Biochemist: The target is a cyanophage baseplate Pam3 plug gp18 domain-containing protein from Bacillales.

Target sequence: MNFEYIEIEKELIPYRFEIELGAELFEMEINYNLQHDFFTVDLYKDDKVLIYGERVTYGVPLFEEVFDSRFPGPTIKPIDESGQEQRVTFENLNETVFLRLVNDL

Starting minibinder: DIYDEVQSYGPLIARILEDDDGNIYITILDKNDEFYIFYKDDGEWKVKKLTDSEAKKYHNSDGFVLIGYIPVIQ

Here is the predicted structure of the unmutated complex.
Amino acid sequence: MNFEYIEIEKELIPYRFEIELGAELFEMEINYNLQHDFFTVDLYKDDKVLIYGERVTYGVPLFEEVFDSRFPGPTIKPIDESGQEQRVTFENLNETVFLRLVNDL
Amino acid sequence: DIYDEVQSYGPLIARILEDDDGNIYITILDKNDEFYIFYKDDGEWKVKKLTDSEAKKYHNSDGFVLIGYIPVIQ
Repeated sequence: MNFEYIEIEKELIPYRFEIELGAELFEMEINYNLQHDFFTVDLYKDDKVLIYGERVTYGVPLFEEVFDSRFPGPTIKPIDESGQEQRVTFENLNETVFLRLVNDL
Repeated sequence: DIYDEVQSYGPLIARILEDDDGNIYITILDKNDEFYIFYKDDGEWKVKKLTDSEAKKYHNSDGFVLIGYIPVIQ
């Protein structure tokens, strides 16, 4: 594994965990929509919700559409390093598709 | 129009949801960290302030799917 990513325990979803992003402490809650086979992220800072239900979409940085400086500075992109996947699914998340922390600034 | 009304709430993000019956909703998180949902009732747009529990339910339940965003005005 030659990249930094957010580790997800799929069998524990929904669950909430602490994570440090850009030297700031956040909490994330991961949810899974069984009917439509997609994940969402709820983001918290200082016990206050910043957003519910950010969709995890292949190749689309999390929080890209949010205009709020309280959100994490690092880019979090769900992507398959090999380039073979086209969507995020329950089967492929944390297997081939990872929530990569990318410095594509 | 509905887009102008949504922007009047000062959104940080504005999202479009669809339910299983094809009904369209607009949710926002505003600059005061309040959640709202815009919905159609008898052909007219209405707005409701959401509790945190309701906002979480709209965004994370199986009954609603995010289908798009409304660009916010800075």

Structural biologist: All the structures and binding effects here come from computation, not measurement.

Biochemist: The first trial is R15P. Binder Arg15 rests against target Ile51 and hydrogen-bonds to the backbone of target Tyr52. What's the binding outcome?

Structural biologist: No meaningful shift is predicted, so the starting design remains our baseline. Proline makes no lasting contact, but binder His59 picks up a bond to the Tyr52 backbone, which may compensate.

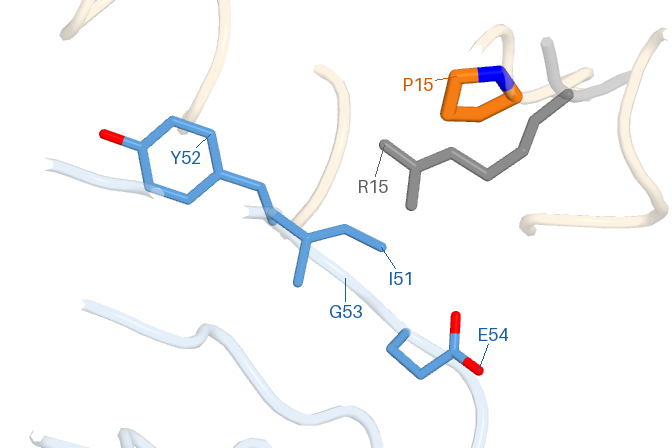
R15P is shown with the old side chain gray, the new one orange, and target Ile51 through Glu54 blue. Each close-up shows one of several predicted models, with close polar atoms joined by dashes; the discussion ignores those that don't recur across predictions.

Biochemist: Binder Leu29 grazes target Leu50, while binder Asp62 bonds to the target's Leu34 backbone and touches its Gln35. Tell me plainly whether L29K with D62N helps or harms.

Structural biologist: It helps greatly in the predictions, and both replacements enter the baseline. Lys29 hydrogen-bonds to the target backbone at Val49 and Leu50, while Asn62 makes only glancing contacts. Lysine's long, donor-tipped side chain plausibly suits backbone carbonyls, but the credit belongs to the pair.

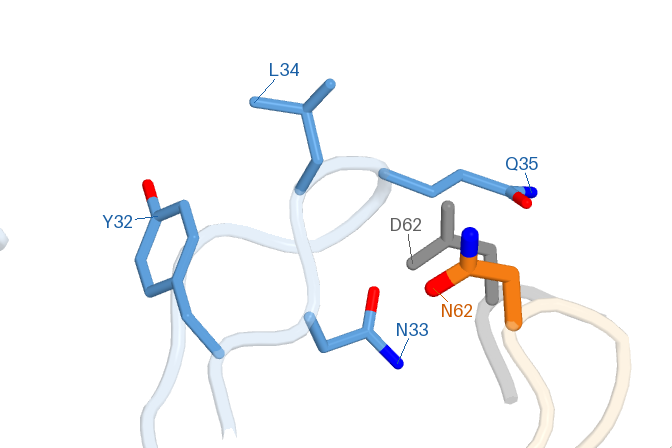
D62N is shown beside target Tyr32, Asn33, Leu34 and Gln35.

Biochemist: Leu66, on the binder's fifth strand, only brushes target Arg55. How does L66D look?

Structural biologist: Very promising: modelled binding improves greatly, and the replacement is kept. Asp66 makes just light contact with target Gly53 and Arg55, so direct contacts explain little. A negative charge near that arginine may be the advantage.

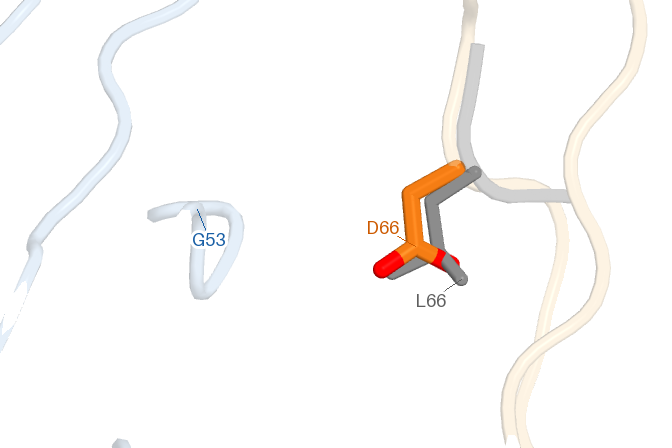
L66D is shown beside target Gly53.

Biochemist: Back to binder Arg15, against target Ile51 and the Tyr52 backbone. Is R15Q deleterious?

Structural biologist: No, it is predicted to be neutral, and the baseline keeps arginine. Glutamine preserves both the packing and the hydrogen bond, suggesting that neither requires a positive charge.

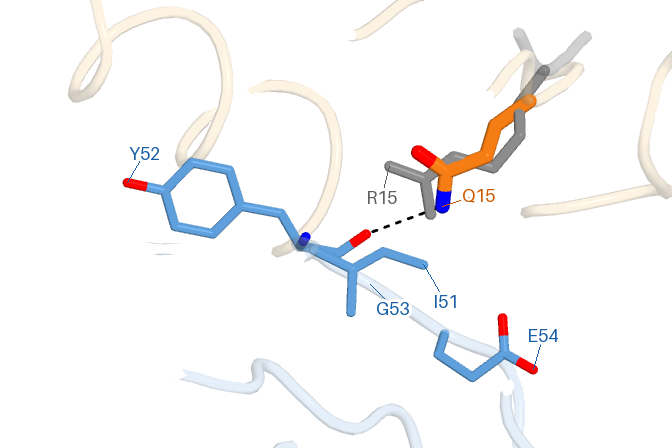
R15Q is shown with target Ile51, Tyr52, Gly53 and Glu54.

Biochemist: Asn60, in the binder's second helix, touches target Asn31 and hydrogen-bonds to target Thr40 and Asp42. What's the outcome of N60K?

Structural biologist: A large reduction in predicted binding. Lysine forms salt bridges with target Glu29 and Asp42 but gives up the Thr40 bond. This polar patch probably suits a compact amide, able to donate and accept hydrogen bonds, better than a long cation.

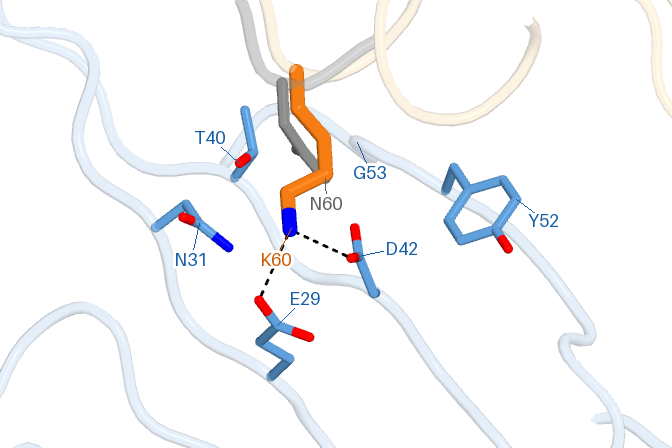
N60K is shown among target residues including Glu29, Asn31, Thr40 and Asp42.

Biochemist: Phe35, on the binder's third strand, lies against target Val49 and Tyr52. Does F35E help or harm?

Structural biologist: It harms computed binding. Glutamate finds no stable contact, and the neighboring salt bridge from binder Asp33 to target Lys48 disappears. A carboxylate is presumably a poor cover for the hydrophobic surface under the ring.

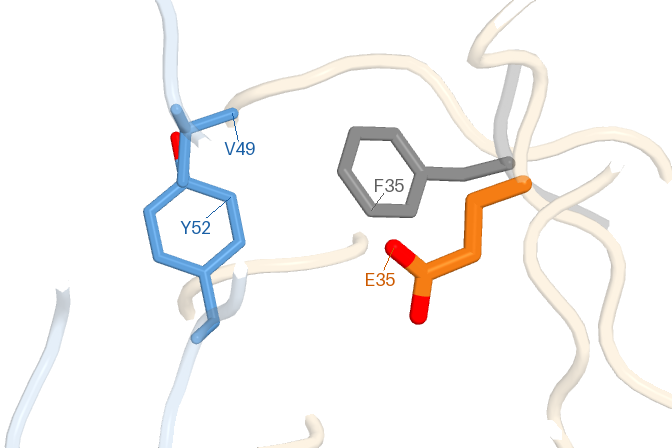
F35E is shown with target Val49 and Tyr52.

Biochemist: Binder Tyr69 hydrogen-bonds to target Glu54 and leans on target Glu65 and Val66. How does Y69L look?

Structural biologist: Poor; predicted binding deteriorates. Leucine retains only the Glu65 contact. It lacks tyrosine's hydroxyl and reach, which likely explains the loss.

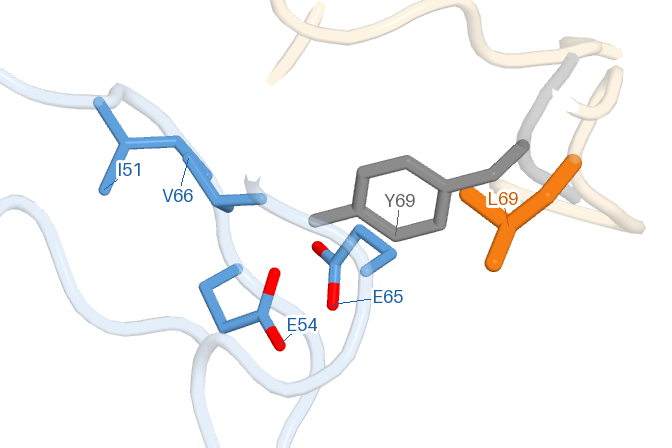
Y69L is shown with target Ile51, Glu54, Glu65 and Val66.

Biochemist: Gly63 sits in a binder loop with no persistent target contact. Is G63N deleterious?

Structural biologist: No, it is predicted to be advantageous, and it joins the baseline. Asn63 just skims target Gln35, while binder Asp52 gains contact with target Tyr52. Replacing flexible glycine might steady the loop, though the contacts offer no clear explanation.

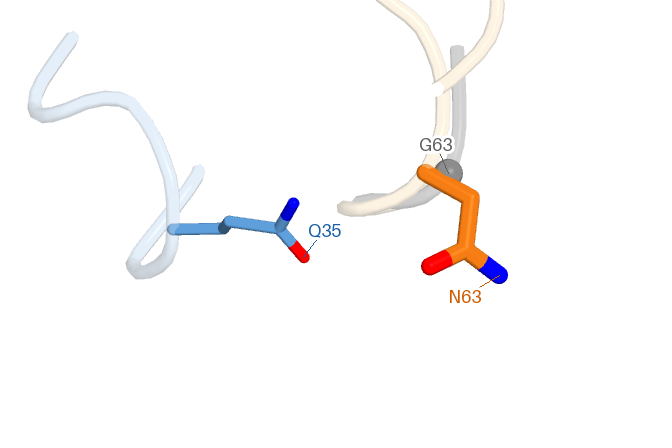
G63N is shown beside target Gln35.

Biochemist: Binder Arg15 now bonds to the target backbone at both Tyr52 and Gly53, and binder Asp52 touches that tyrosine. What's the outcome of R15Q with D52P?

Structural biologist: A predicted reduction. Gln15 misses the Gly53 bond, Pro52 scarcely reaches the tyrosine, and binder Asn60 loses its bond to target Thr40. Proline may disturb the second helix, but either replacement could contribute.

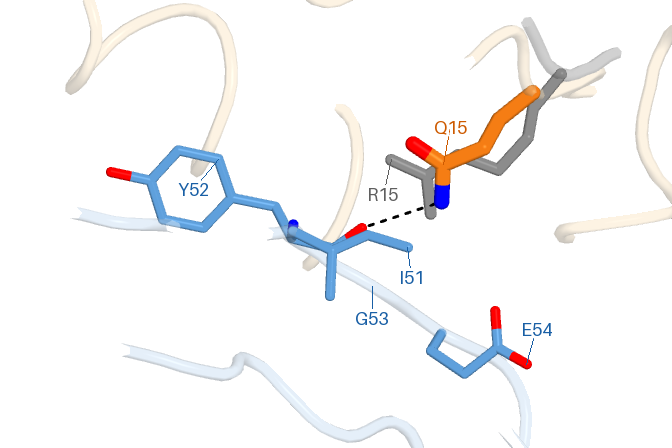
R15Q is shown against target Ile51 through Glu54.

Biochemist: Val65, on the binder's fifth strand, contacts target His36. Tell me plainly whether V65N helps or harms.

Structural biologist: Neither, really, by the predictions, so valine stays. Asparagine keeps the His36 contact and adds a hydrogen bond to target Arg55. That bond may only repay the cost of stripping water from the amide.

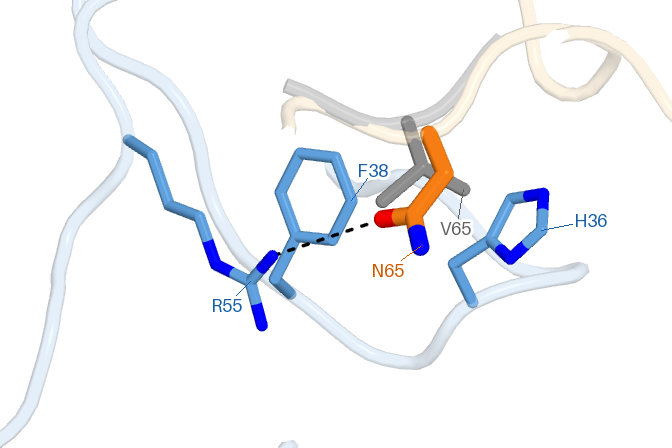
V65N is shown with target His36, Phe38 and Arg55.

Biochemist: How does R15Q with N62D look? Binder Arg15 has its bonds to the target backbone, while binder Asn62 touches target Asn33 and Gln35 and bonds to the Leu34 backbone.

Structural biologist: Poor; modelled binding weakens. Asp62 keeps those contacts, but Gln15 again misses target Gly53, and binder Asn60 again loses target Thr40. Glutamine may cost more on this baseline than it did earlier, or the loop's new charge may be unfavorable; this trial cannot separate them.

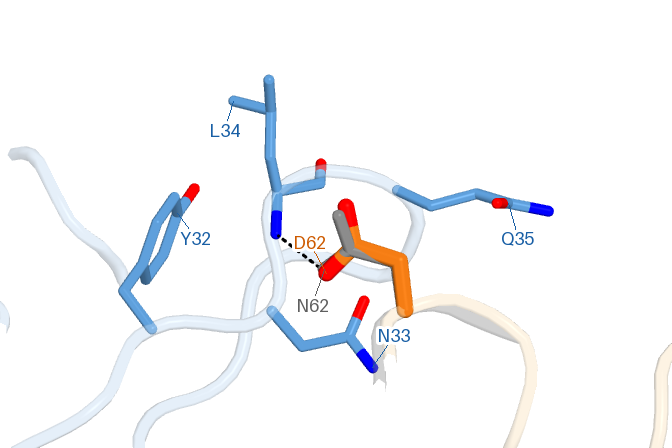
N62D is shown beside target Tyr32 through Gln35.

Biochemist: Binder Phe64 and Asp66 bond through their backbones to target Asn33 and Arg55, respectively, and Asp66 now also lies against that arginine. Is F64I with D66I deleterious?

Structural biologist: Yes, it is expected to weaken binding. Ile64 keeps its backbone bond, whereas Ile66 leaves Arg55 and touches target Gly53. That fits a preference for aspartate near the arginine, although removing the phenyl ring could matter too.

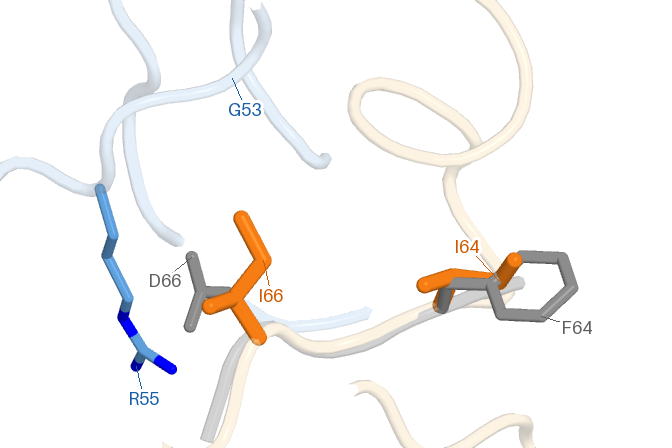
D66I and F64I are shown with target Gly53 and Arg55.

Biochemist: What's the outcome of R15F, where the binder's arginine meets target Ile51 and the backbone of Tyr52 and Gly53?

Structural biologist: A large predicted reduction. Phenylalanine still touches Ile51 but makes neither hydrogen bond, and binder Asn60 and Tyr69 lose their bonds to target Thr40 and Glu54. Since proline is tolerated in the starting design, I suspect the bulky ring unsettles the surrounding interface.

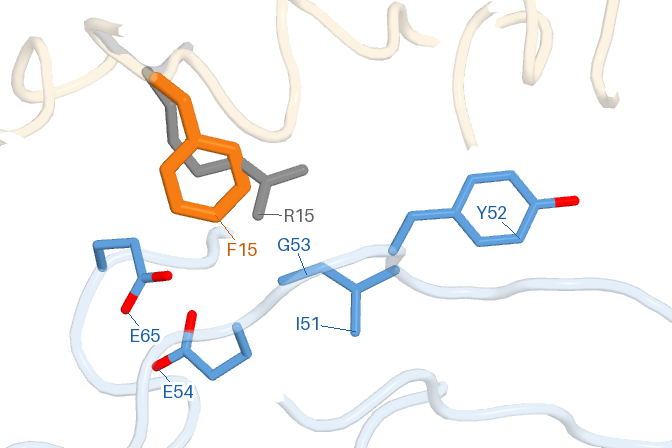
R15F is shown with target Ile51 through Glu54, and Glu65.

Biochemist: Asp33, on the binder's third strand, forms salt bridges with target Lys48 and Arg70. Does D33V help or harm?

Structural biologist: It harms predicted binding severely. Valine only grazes target Val49 and Arg70, and binder Ile13 and Arg15 lose their packing against target Ile51. The paired charges appear to anchor this side of the interface.

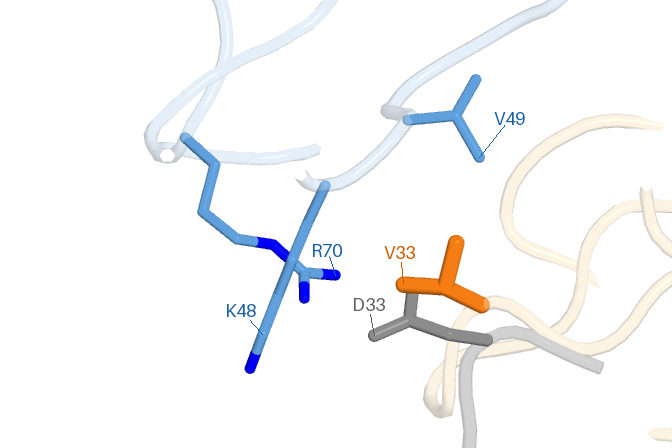
D33V is shown with target Lys48, Val49 and Arg70.

Biochemist: Binder Lys29 bonds to the target backbone at Val49 and Leu50, close to target Arg70, and binder Asn63 brushes target Gln35. How does K29E with N63T look?

Structural biologist: Very poor; computed binding deteriorates sharply. The binder cannot be placed reliably, so its new contacts are unknown. Glutamate might complement Arg70 but cannot donate hydrogen bonds to carbonyls. That is one possible cause, with threonine's share unresolved.

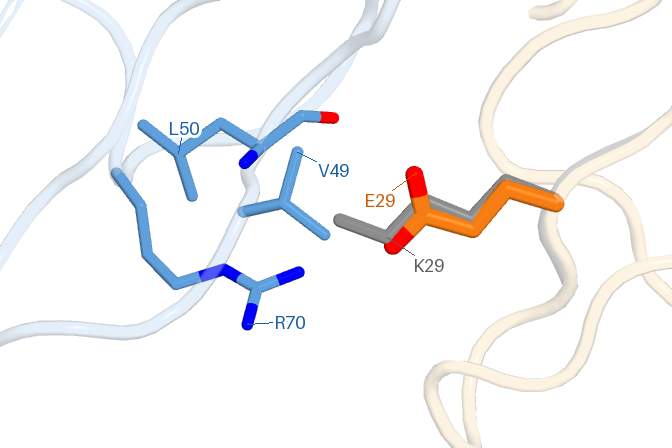
K29E is overlaid on the earlier design's pose, beside target Val49, Leu50 and Arg70.

Biochemist: Is K29L with D66L deleterious? Binder Lys29 holds that same stretch of target backbone, and binder Asp66 sits against target Arg55.

Structural biologist: Yes, strongly so in the predictions. Leu29 hardly reaches target Leu50, Leu66 keeps only the backbone bond to Arg55, and binder Tyr69 loses its hold on target Glu54. Both sites seem to prefer polar partners, though their contributions are mixed here.

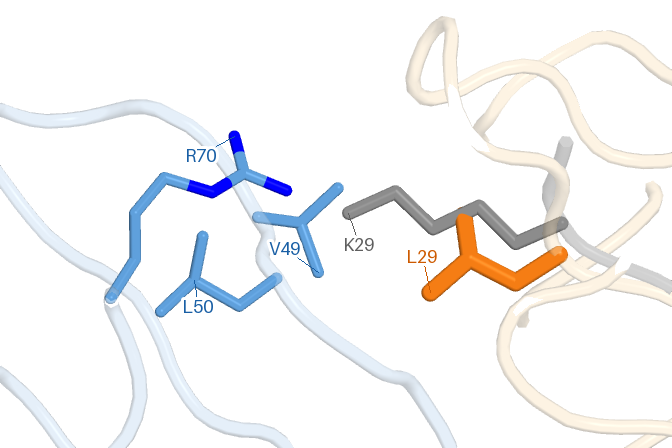
K29L is shown with target Val49, Leu50 and Arg70.

Biochemist: Leu12, on the binder's first strand, lightly touches target Phe67, Asp68 and Arg70. What's the outcome of L12E?

Structural biologist: No meaningful shift in modelled binding, so leucine stays. Glu12 lies near the like-charged Asp68, but this loosely engaged position may leave room for water to screen the repulsion.

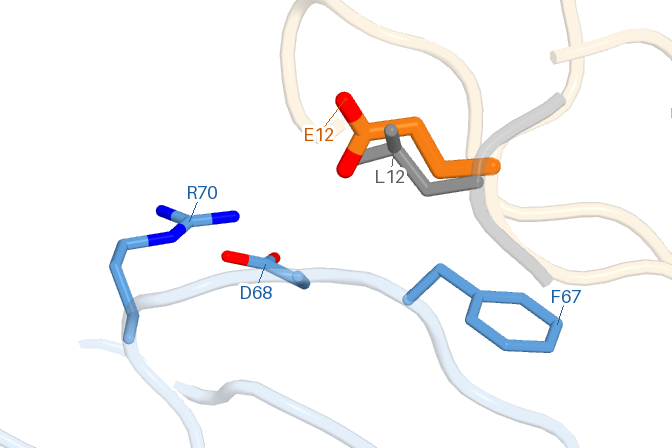
L12E is shown with target Phe67, Asp68 and Arg70.

Biochemist: Ala55, in the binder's second helix, sits against target Tyr52. Plainly, does A55K help or harm?

Structural biologist: It harms predicted binding badly. No trustworthy bound arrangement emerges, so I can only infer that lysine is too large for the space alanine occupies beside the ring.

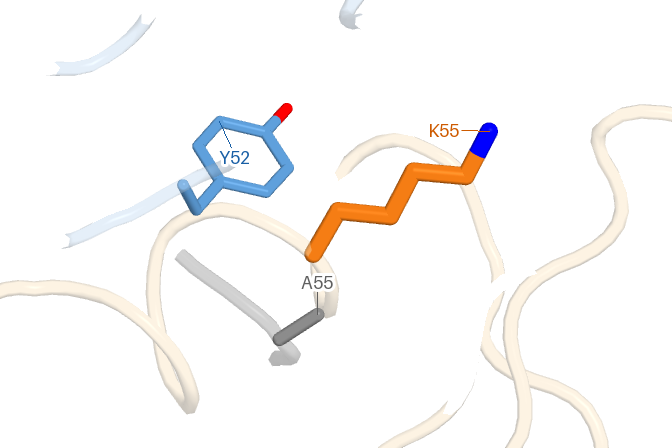
A55K is shown beside target Tyr52.

Biochemist: How does D66A look, given binder Asp66's packing and backbone bond with target Arg55?

Structural biologist: Poor; binding is expected to deteriorate. Alanine keeps the backbone bond but loses the packing, and binder Arg15 and Tyr69 lose their bonds to target Gly53 and Glu54. Aspartate outperforms both alanine and leucine, suggesting that its charge matters more than its small size.

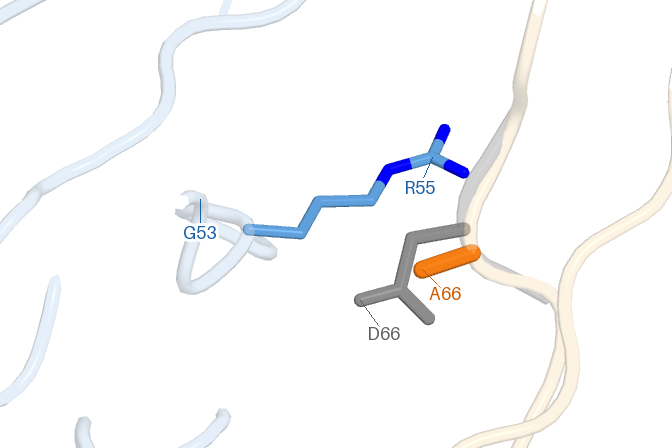
D66A is shown with target Gly53 and Arg55.

Biochemist: Which design comes out best overall?

Structural biologist: The one carrying L29K, D62N, G63N and L66D. It is predicted to bind far better than the start, with a confidently modelled interface.

Final sequence: DIYDEVQSYGPLIARILEDDDGNIYITIKDKNDEFYIFYKDDGEWKVKKLTDSEAKKYHNSNNFVDIGYIPVIQ

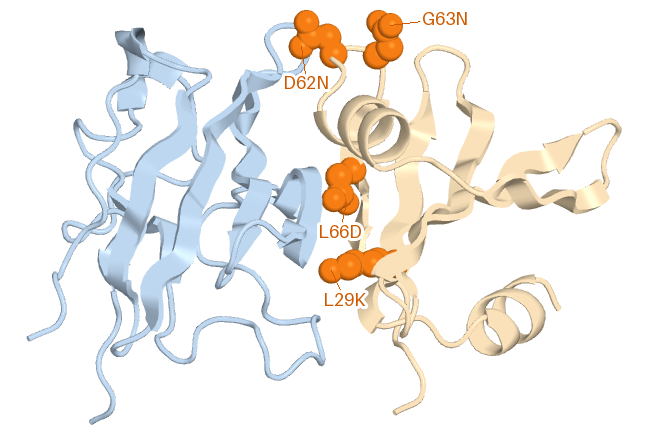
The whole final complex is shown with the target pale blue, the binder pale orange, and side chains that differ from the start as orange spheres.

Biochemist: So what does this target want from a binder?

Structural biologist: The predictions favor close packing around target Tyr52, with an aromatic ring at binder position 35 and a small residue at 55. Around that, they favor matched polar groups on the binder: Asp33 for target Lys48 and Arg70, Asp66 near target Arg55, Asn60 for target Thr40 and Asp42, and Tyr69 for target Glu54.

They also favor hydrogen-bond donors facing the target backbone, as binder Arg15 and Lys29 provide, and asparagines at loop positions 62 and 63, though the evidence for Lys29 and Asn62 comes only from paired replacements. Binder positions 12 and 65 tolerate the changes tried.

They argue against lysine at binder position 55 or 60, phenylalanine at 15, glutamate at 35, leucine at 69, and nonpolar substitutes for the aspartates at 33 and 66. Even new salt bridges can accompany weaker predicted binding when they displace a well-fitted hydrogen-bonding group.